# Designing an antibody Fv against a gammaproteobacterial cold-shock protein

The target was a cold-shock protein from Gammaproteobacteria, with the sequence: MERLTGKVKWFNDAKGLGFIKREEDSDVFVHYKSIACDGHKTLRKGQAVSFCLSDTDFGLQAIEVQIEKEAQLAASVSH

The starting heavy (HC) and light (LC) chains, each numbered sequentially, were: VH: EVQLVESGGGLVQPGGSLRLSCAASGYTFTSLIIHWVRQAPGKGLEWVGMINPRNGKIRFNPNFKDRFTISADTSKNTAYLQMNSLRAEDTAVYYCATGESGTAAFGYWGQGTLVTVSS VL: DIQMTQSPSSLSASVGDRVTITCKSSQSIYDDEYGINLLAWYQQKPGKAPKLLIYWADTLESGVPSRFSGSGSGTDFTLTISSLQPEDFATYYCQQAKGAVYTFGQGTKVEIK

Backbone model:
């Protein structure tokens, strides 16, 4: 399954949903259940993320969403 | 920016056929579902159906299933509404519309194309 | 099919008034999987395509003035214009996307006195 990249456009933590913007393409819906992390599943505007696409009755959604820059920063610090 | 442009409307006699086109630009054509919505003069909005260009899945308002078909040509970034056995009550402005995934709503509309069914 | 009924069918109001339009569905349009109500509101002016105002019942579309707001859940929904402006003269429609067939309310015409 192809992994894509984007940036969090906005995420409503109370509702657990938001959008990821992509360069020169449509925004992609994201639900908190699709965020691939332990603990509280949330996103913040501007975070770089990677994800896969999944079809739903409402169109595409992002699944297996990973915070890319935060993960890269954590890896860099641990070196 | 997302843009939708309908074409193919015009005057047609009862029992006739007409194919409408919805040319899409400003996004990856397979990323969003294309809907057809119509509005008879002075009346409200009526959903006709939809196509997902990514997988070819189609859904119709049952009122149209036997007379209308929806298709898409991904090489031309275009969706089509084929209307057959047209009746006077099919006279309407026909819009194509789309929206961001997950909203289940139409943030982007074409300008509409008028279909007039009359003898 | 899920029927959508709007009230009122039309209204007249003055600039600055608070305007409330209601929309009732014949069955729940709440989506348990995603925790959202599949209800949108549109504004339409004569000769123009509809313009999306609100989706998920209460989420304001980008670029829409904050005087527009949506509320409600399940079967009962409300569009509110907190301070009516001259450019808000239009017909308003609700639309559900829970059912296999999408349906619109019959519309509410808002006239400015």
């Amino acid at each position: 399954m192809e992994r894509l990249t984007g940036k969090v456009k906005w995420f409503n933590d109370a509702k657990g949903l938001g959008f990821i913007k992509r360069e020169e393409d449509s925004d992609v819906f994201v639900h908190y259940k699709s965020i691939a992390c332990d603990g509280h599943k949330t996103l913040r505007k501007g975070q770089a993320v990677s994800f896969c696409l999944s079809d739903t009755d409402f169109g595409l959604q992002a699944i297996e969403v990973q915070i890319e820059k935060e993960a890269q920063l954590a890896a860099s610090v641990s070196h | 920016e997302v843009q939708l442009v309908e074409s193919g409307g015009g005057l047609v006699q009862p029992g006739g056929s007409l194919r409408l086109s919805c040319a899409a630009s400003g996004y990856t054509f397979t990323s969003l579902i294309i809907h057809w919505v119509r509005q008879a003069p002075g009346k409200g909005l009526e959903w006709v159906g939809m196509i997902n260009p990514r997988n070819g899945k189609i859904r119709f308002n049952p009122n149209f299933k036997d007379r209308f078909t929806i298709s898409a040509d991904t090489s031309k970034n275009t969706a089509y509404l084929q209307m057959n056995s047209l009746r006077a009550e099919d006279t309407a402005v026909y819009y194509c519309a789309t929206g961001e995934s997950g909203t289940a709503a139409f943030g982007y509309w074409g300008q509409g194309t008028l279909v007039t069914v009359s003898s | 099919d899920i029927q959508m009924t709007q009230s009122p069918s039309s209204l007249s109001a003055s600039v600055g008034d608070r305007v409330t339009i209601t929309c009732k569905s014949s069955q729940s349009i709440y989506d348990d999987e995603y925790g959202i109500n599949l209800l949108a509101w549109y504004q339409q002016k004569p000769g123009k395509a509809p313009k999306l105002l609100i989706y998920w019942a209460d989420t304001l579309e980008s670029g829409v003035p904050s005087r527009f707001s949506g509320s409600g859940s399940g079967t009962d929904f409300t569009l509110t214009i907190s301070s009516l402006q001259p450019e808000d003269f239009a017909t308003y429609y609700c639309q559900q996307a829970k059912g296999a067939v999408y349906t619109f309310g019959q519309g509410t015409k808002v006239e400015i006195k």

All structures and binding effects described here were computed, not measured.

## HC S101G + LC I36Y

HC S101G + LC I36Y ranked higher than the starting design and became the parent sequence. LC Ile36 had only grazed target Leu17, whereas tyrosine packed against both Leu17 and Phe29, on the target's hydrophobic strand surface. In CDR-H3, glycine gave up the serine's packing and its hydrogen bond to the target Leu60 backbone. The new aromatic contact plausibly outweighed that loss, although neither mutation was tested alone.

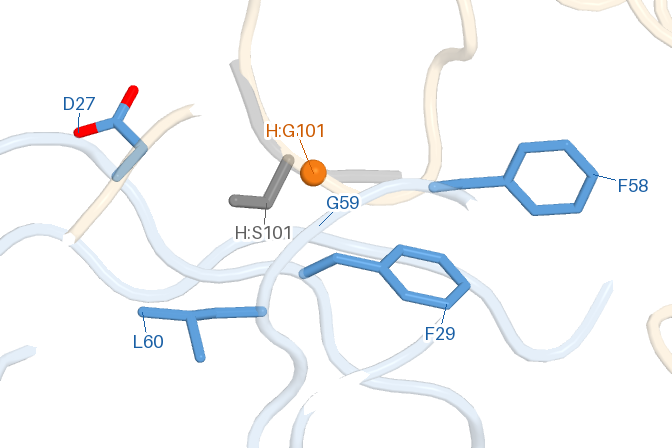
HC S101G near target Phe58, Gly59 and Leu60, with the old side chain gray, the new one orange and target residues blue. Throughout, dashed lines are the polar contacts of just the one model drawn; the text goes by what most predictions agree on, which may be fewer bonds.

## HC S31Y + HC K57R + HC G101A

This variant came out behind in the prediction. HC Tyr31 spread over target Arg22, Asp25, Leu53 and Leu60 but lacked the serine's hydrogen bond to Asp25. HC Arg57 kept the lysine's charge without keeping its salt bridge to target Asp57. HC Ala101 added packing, yet neighboring Gly102 lost its backbone hydrogen bond to target Phe58. Extra surface apparently did not repay the polar contacts.

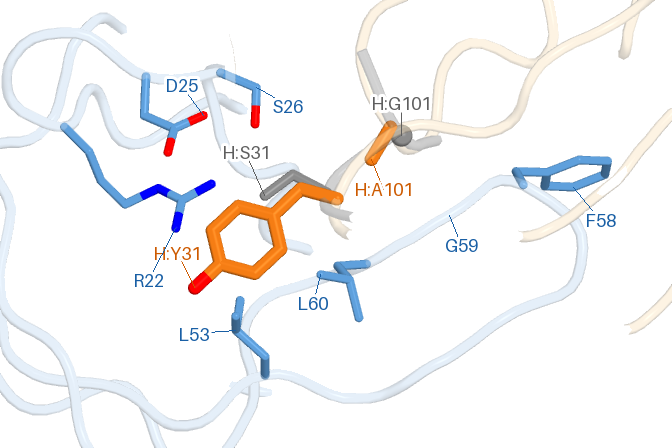
HC S31Y + HC G101A with target Arg22, Asp25, Leu53 and Phe58 to Leu60.

## HC G26S + HC T28S

These CDR-H1 mutations left the ranking about unchanged, and the parent sequence stayed. HC position 26 only brushed target Glu24 before and after. HC Ser28 kept the backbone hydrogen bond to target Asp25 but lost the threonine's side-chain bond, which suggested that this bond mattered little.

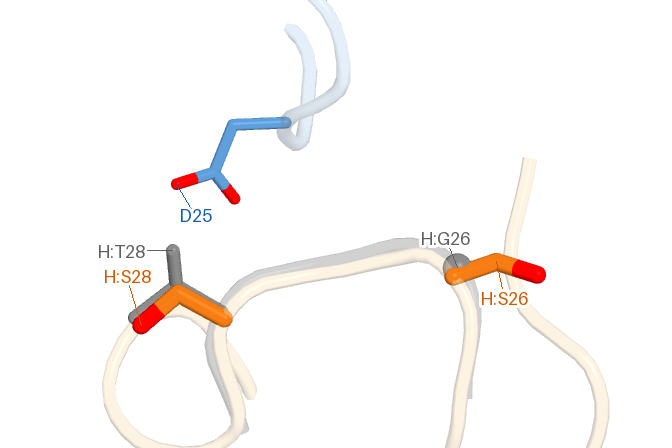
HC T28S + HC G26S beside target Asp25.

## HC T28H + LC E33T + LC W56Y

The calculation disfavored this combination. In CDR-L2, Trp56 had covered target Leu17, Phe19 and Phe29, and the smaller tyrosine no longer packed on Phe19. HC His28 kept only the backbone bond to target Asp25, while LC position 33 remained peripheral. The bond from HC Gly102 to target Phe58 also disappeared, so the smaller ring was only one possible cause.

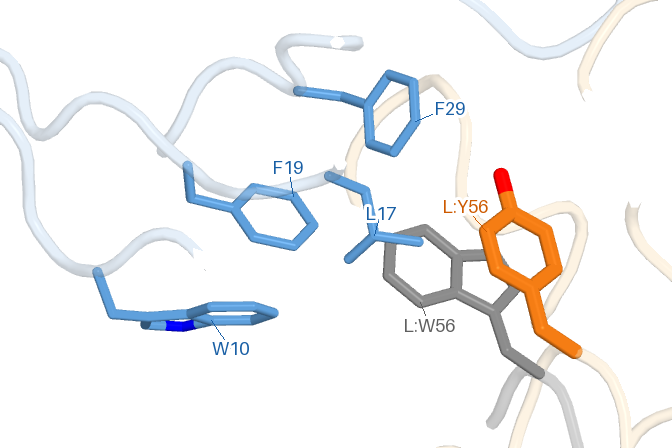
LC W56Y against target Trp10, Leu17, Phe19 and Phe29.

## HC Y27I + HC L32Y + LC G99N

This variant was a better predicted binder and became the parent sequence. The mutated residues explained little: HC Tyr32 packed on target Ser26 as leucine had, HC Ile27 lost the tyrosine's faint contacts, and LC position 99 stayed off the target. Elsewhere, HC Arg59 gained a salt bridge to target Asp57 and the LC Glu33 backbone bonded to target Lys33, so the benefit may have been indirect.

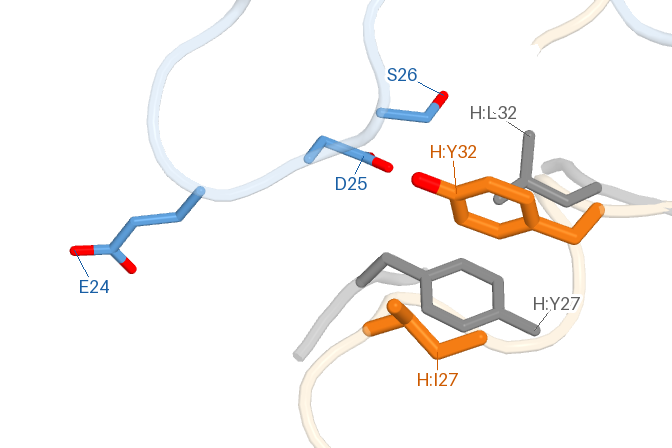
HC L32Y + HC Y27I beside target Glu24, Asp25 and Ser26.

## HC T103R + LC A97E + LC Y102M

These mutations were expected to hurt binding. HC Arg103 still packed on target Phe19 and LC Glu97 on target Phe58, but each brought a charge to an aromatic surface. LC Met102 lost the tyrosine's contact with Phe58, and HC Ile33 and Ala104 also let go of that ring. A looser enclosure of Phe58 probably contributed.

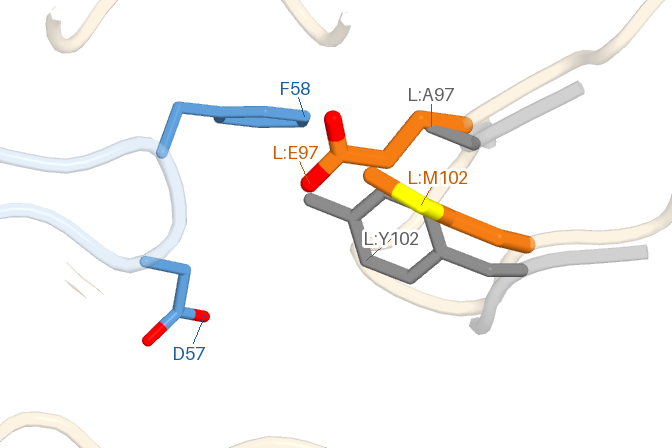
LC A97E + LC Y102M near target Asp57 and Phe58.

## HC G102Q + LC A97Y

This pair ranked far lower than the parent sequence. HC Gln102 packed on target Phe29 and bonded to Thr56, but the glycine's backbone hydrogen bond to target Phe58 was gone. LC Tyr97 contacted Phe58 as alanine had, while LC Leu38 lost it. Glycine allows close approaches and unusual backbone angles, either of which CDR-H3 may have needed here.

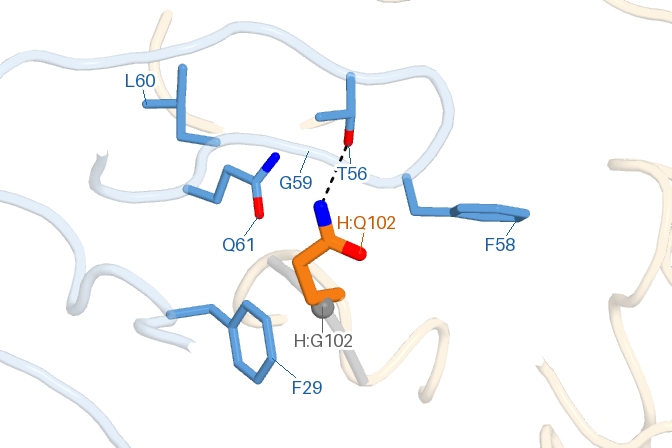
HC G102Q among target Phe29, Thr56 and Phe58 to Gln61.

## HC T28Y + HC S31W + LC A100M

The result was a poorer predicted binder. HC Trp31 reached target Ser26, Val28, Leu53 and Leu60, but neither it nor HC Tyr28 kept the earlier hydrogen bonds to target Asp25. LC Met100 packed on the same target residues as alanine, Asp57 and Phe58. Large rings seemed ill suited to the small polar contacts of CDR-H1.

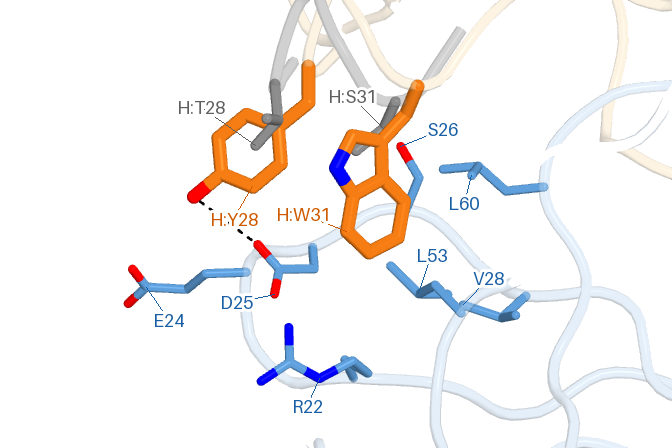
HC S31W + HC T28Y near target Asp25, Ser26, Val28, Leu53 and Leu60.

## HC K57N + HC E100S + LC D58W

The prediction put this variant behind its parent sequence. HC Ser100 removed a negative charge near target Asp27 and still packed on Phe19. However, HC Asn57 lost the salt bridge to target Asp57, and LC Trp58 exchanged the salt bridge to target Lys15 for packing. Those ion pairs were probably worth more than the relief from repulsion.

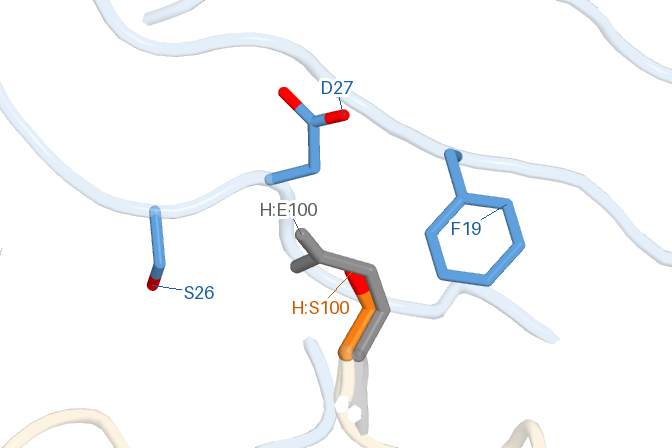
HC E100S beside target Phe19, Ser26 and Asp27.

## HC I33V + LC D31G + LC Y36H

This set was strongly disfavored. The shorter HC Val33 no longer packed on target Phe58 and Gly59. LC His36 contacted target Lys15 and Leu17 but lost the tyrosine's hold on Phe29. LC position 31 had no stable contact either way, though nearby LC Tyr34 lost its interactions with target His31 and Gln61. Both hydrophobic sites appeared to need the larger residues.

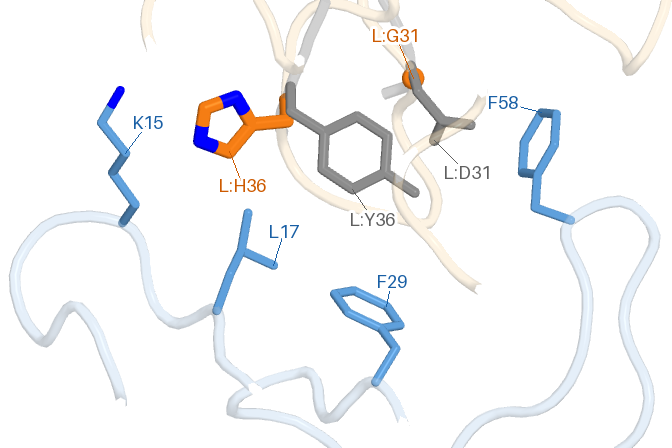
LC Y36H + LC D31G with target Lys15, Leu17, Phe29 and Phe58.

## HC E100Q + HC G102T + LC T59W

Together these came out far behind in the prediction. HC Thr102 packed on target Phe29 and, like glutamine before it, lost the backbone bond to Phe58. HC Gln100 shed the glutamate's charge but also its packing on target Phe19. LC Trp59 added contacts with target Trp10, Asn12 and Lys15, which did not rescue the variant.

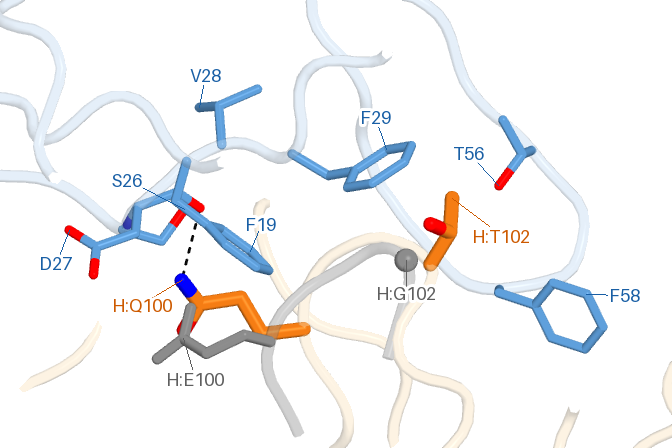
HC G102T + HC E100Q near target Phe19, Asp27, Phe29 and Phe58.

## HC S31H + LC A97M

This variant was a much poorer predicted binder. HC His31 traded the hydrogen bond to target Asp25 for one to Arg22 and packed on Leu60. LC Met97 still met target Phe58, but HC Gly102 and LC Ala100 lost their contacts with that residue. The larger side chains may have unseated the target loop carrying it.

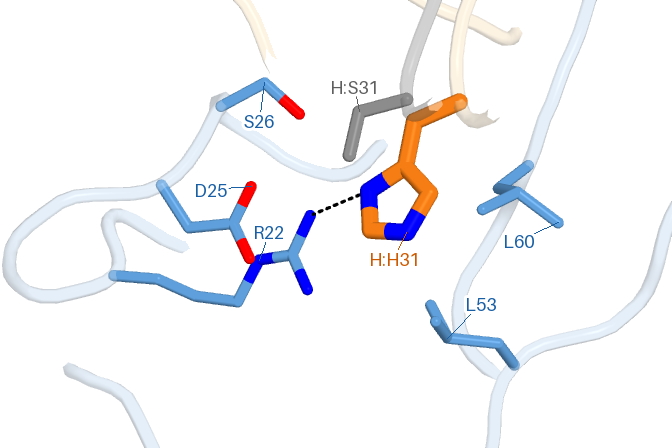
HC S31H among target Arg22, Asp25, Ser26, Leu53 and Leu60.

## HC G102E + LC T59D + LC A97Y

The calculation ranked this combination much lower. LC Asp59 gained a salt bridge to target Lys15, and HC Glu102 packed on target Phe29 and Phe58 and bonded to Thr56. Yet the glycine's backbone bond was lost again, and with LC Tyr97 against Phe58, LC Leu38 and Tyr102 lost that ring. Crowding around Phe58 was a likely cause.

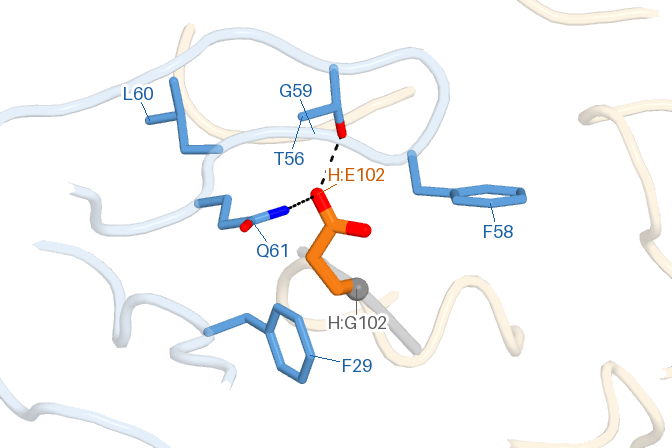
HC G102E among target Phe29, Thr56 and Phe58 to Gln61.

## HC T28V + HC N55H + LC G35D

This variant came out ahead in the prediction and was carried forward as the parent sequence. In CDR-H2, Asn55 had hardly reached target Asp55, whereas histidine hydrogen-bonded to it. HC Val28, similar in shape to threonine, kept the packing on target Asp25 without the hydrogen bond. LC position 35 stayed out of contact. The histidine bond was a plausible source of the gain, but it was not isolated.

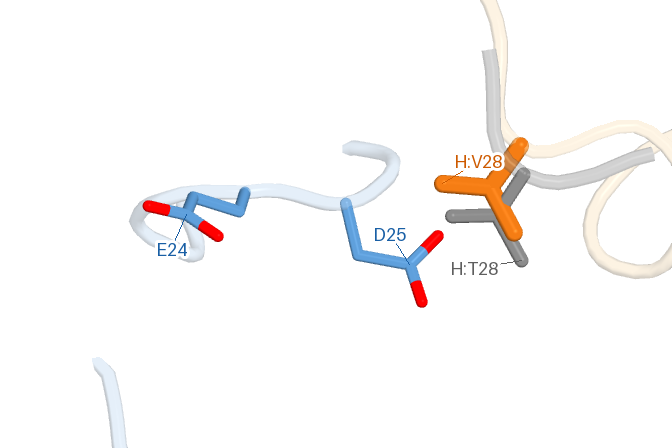
HC T28V beside target Glu24 and Asp25.

## HC E100V + LC T59L

These mutations made no appreciable difference to the ranking and were not kept. HC Val100 removed the like charge near target Asp27 and packed on both Asp27 and Phe19. LC Leu59 reached target Trp10, which threonine had not. The contacts looked better and did not explain the unchanged result.

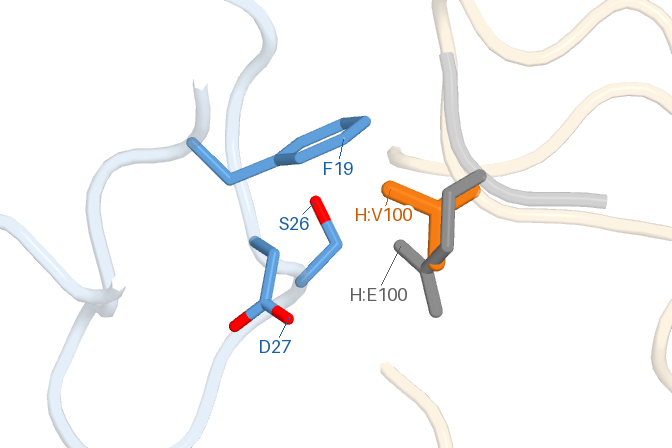
HC E100V against target Phe19, Ser26 and Asp27.

## HC S31D + HC A104K

This pair was expected to hurt binding considerably. HC Asp31 gained a salt bridge to target Arg22 and a hydrogen bond to Ser26, but put a negative charge beside Asp25, to which serine had bonded. HC Lys104 placed a long, charged side chain where alanine had met target Phe58, and both HC Gly102 and LC Leu38 lost their contacts there. Repulsion and crowding may both have contributed.

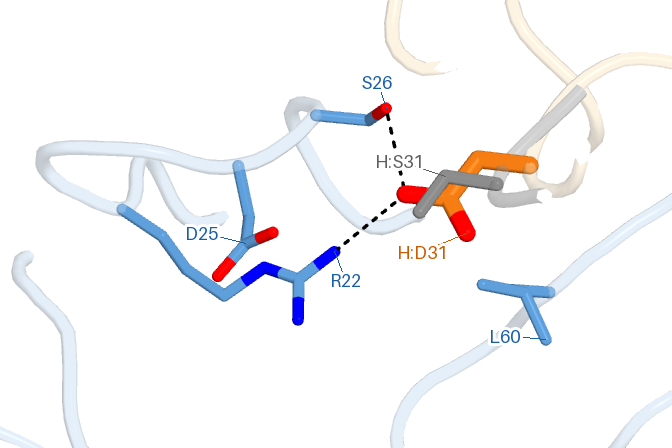
HC S31D near target Arg22, Asp25, Ser26 and Leu60.

## The resulting design

The best design carried HC Y27I + T28V + L32Y + N55H + S101G and LC G35D + I36Y + G99N. It ranked far higher than the start, with a confidently predicted interface.

Its sequences were: VH: EVQLVESGGGLVQPGGSLRLSCAASGIVFTSYIIHWVRQAPGKGLEWVGMINPRHGKIRFNPNFKDRFTISADTSKNTAYLQMNSLRAEDTAVYYCATGEGGTAAFGYWGQGTLVTVSS VL: DIQMTQSPSSLSASVGDRVTITCKSSQSIYDDEYDYNLLAWYQQKPGKAPKLLIYWADTLESGVPSRFSGSGSGTDFTLTISSLQPEDFATYYCQQAKNAVYTFGQGTKVEIK

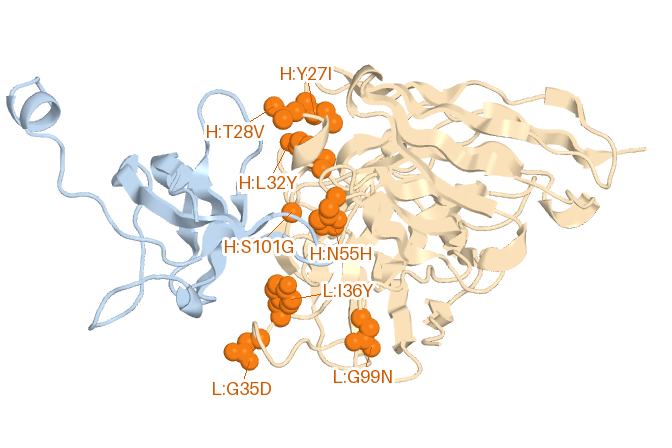
The whole complex, with the target pale blue, the binder pale orange and side chains differing from the start as orange spheres.

## What the predictions favored against this target

The predictions favored a close fit around target Phe58, with hydrophobic HC Ile33 and LC Leu38, small alanines at HC 104 and LC 97 and 100, and a backbone hydrogen bond from HC Gly102. Every variant that lost this bond ranked lower, and every replacement of that glycine came in a variant that ranked far lower.

The target's Trp10, Leu17, Phe19 and Phe29 surface was best served by large aromatics, LC Trp56 and Tyr36, with LC Tyr34 alongside at target His31 and Gln61.

The target's charged loops and adjoining residues favored complementary partners: HC Arg54, Asn52 and His55 for Asp55, HC Lys57 and Arg59 for Asp57, and LC Asp58 for Lys15. Target Asp25 suited a small hydrogen-bond donor, HC Ser31.

Although mutations were always tested in groups, the predictions argued against bulk or charge at HC 31 and around target Phe58, smaller rings on the hydrophobic surface, and giving up salt bridges for extra packing.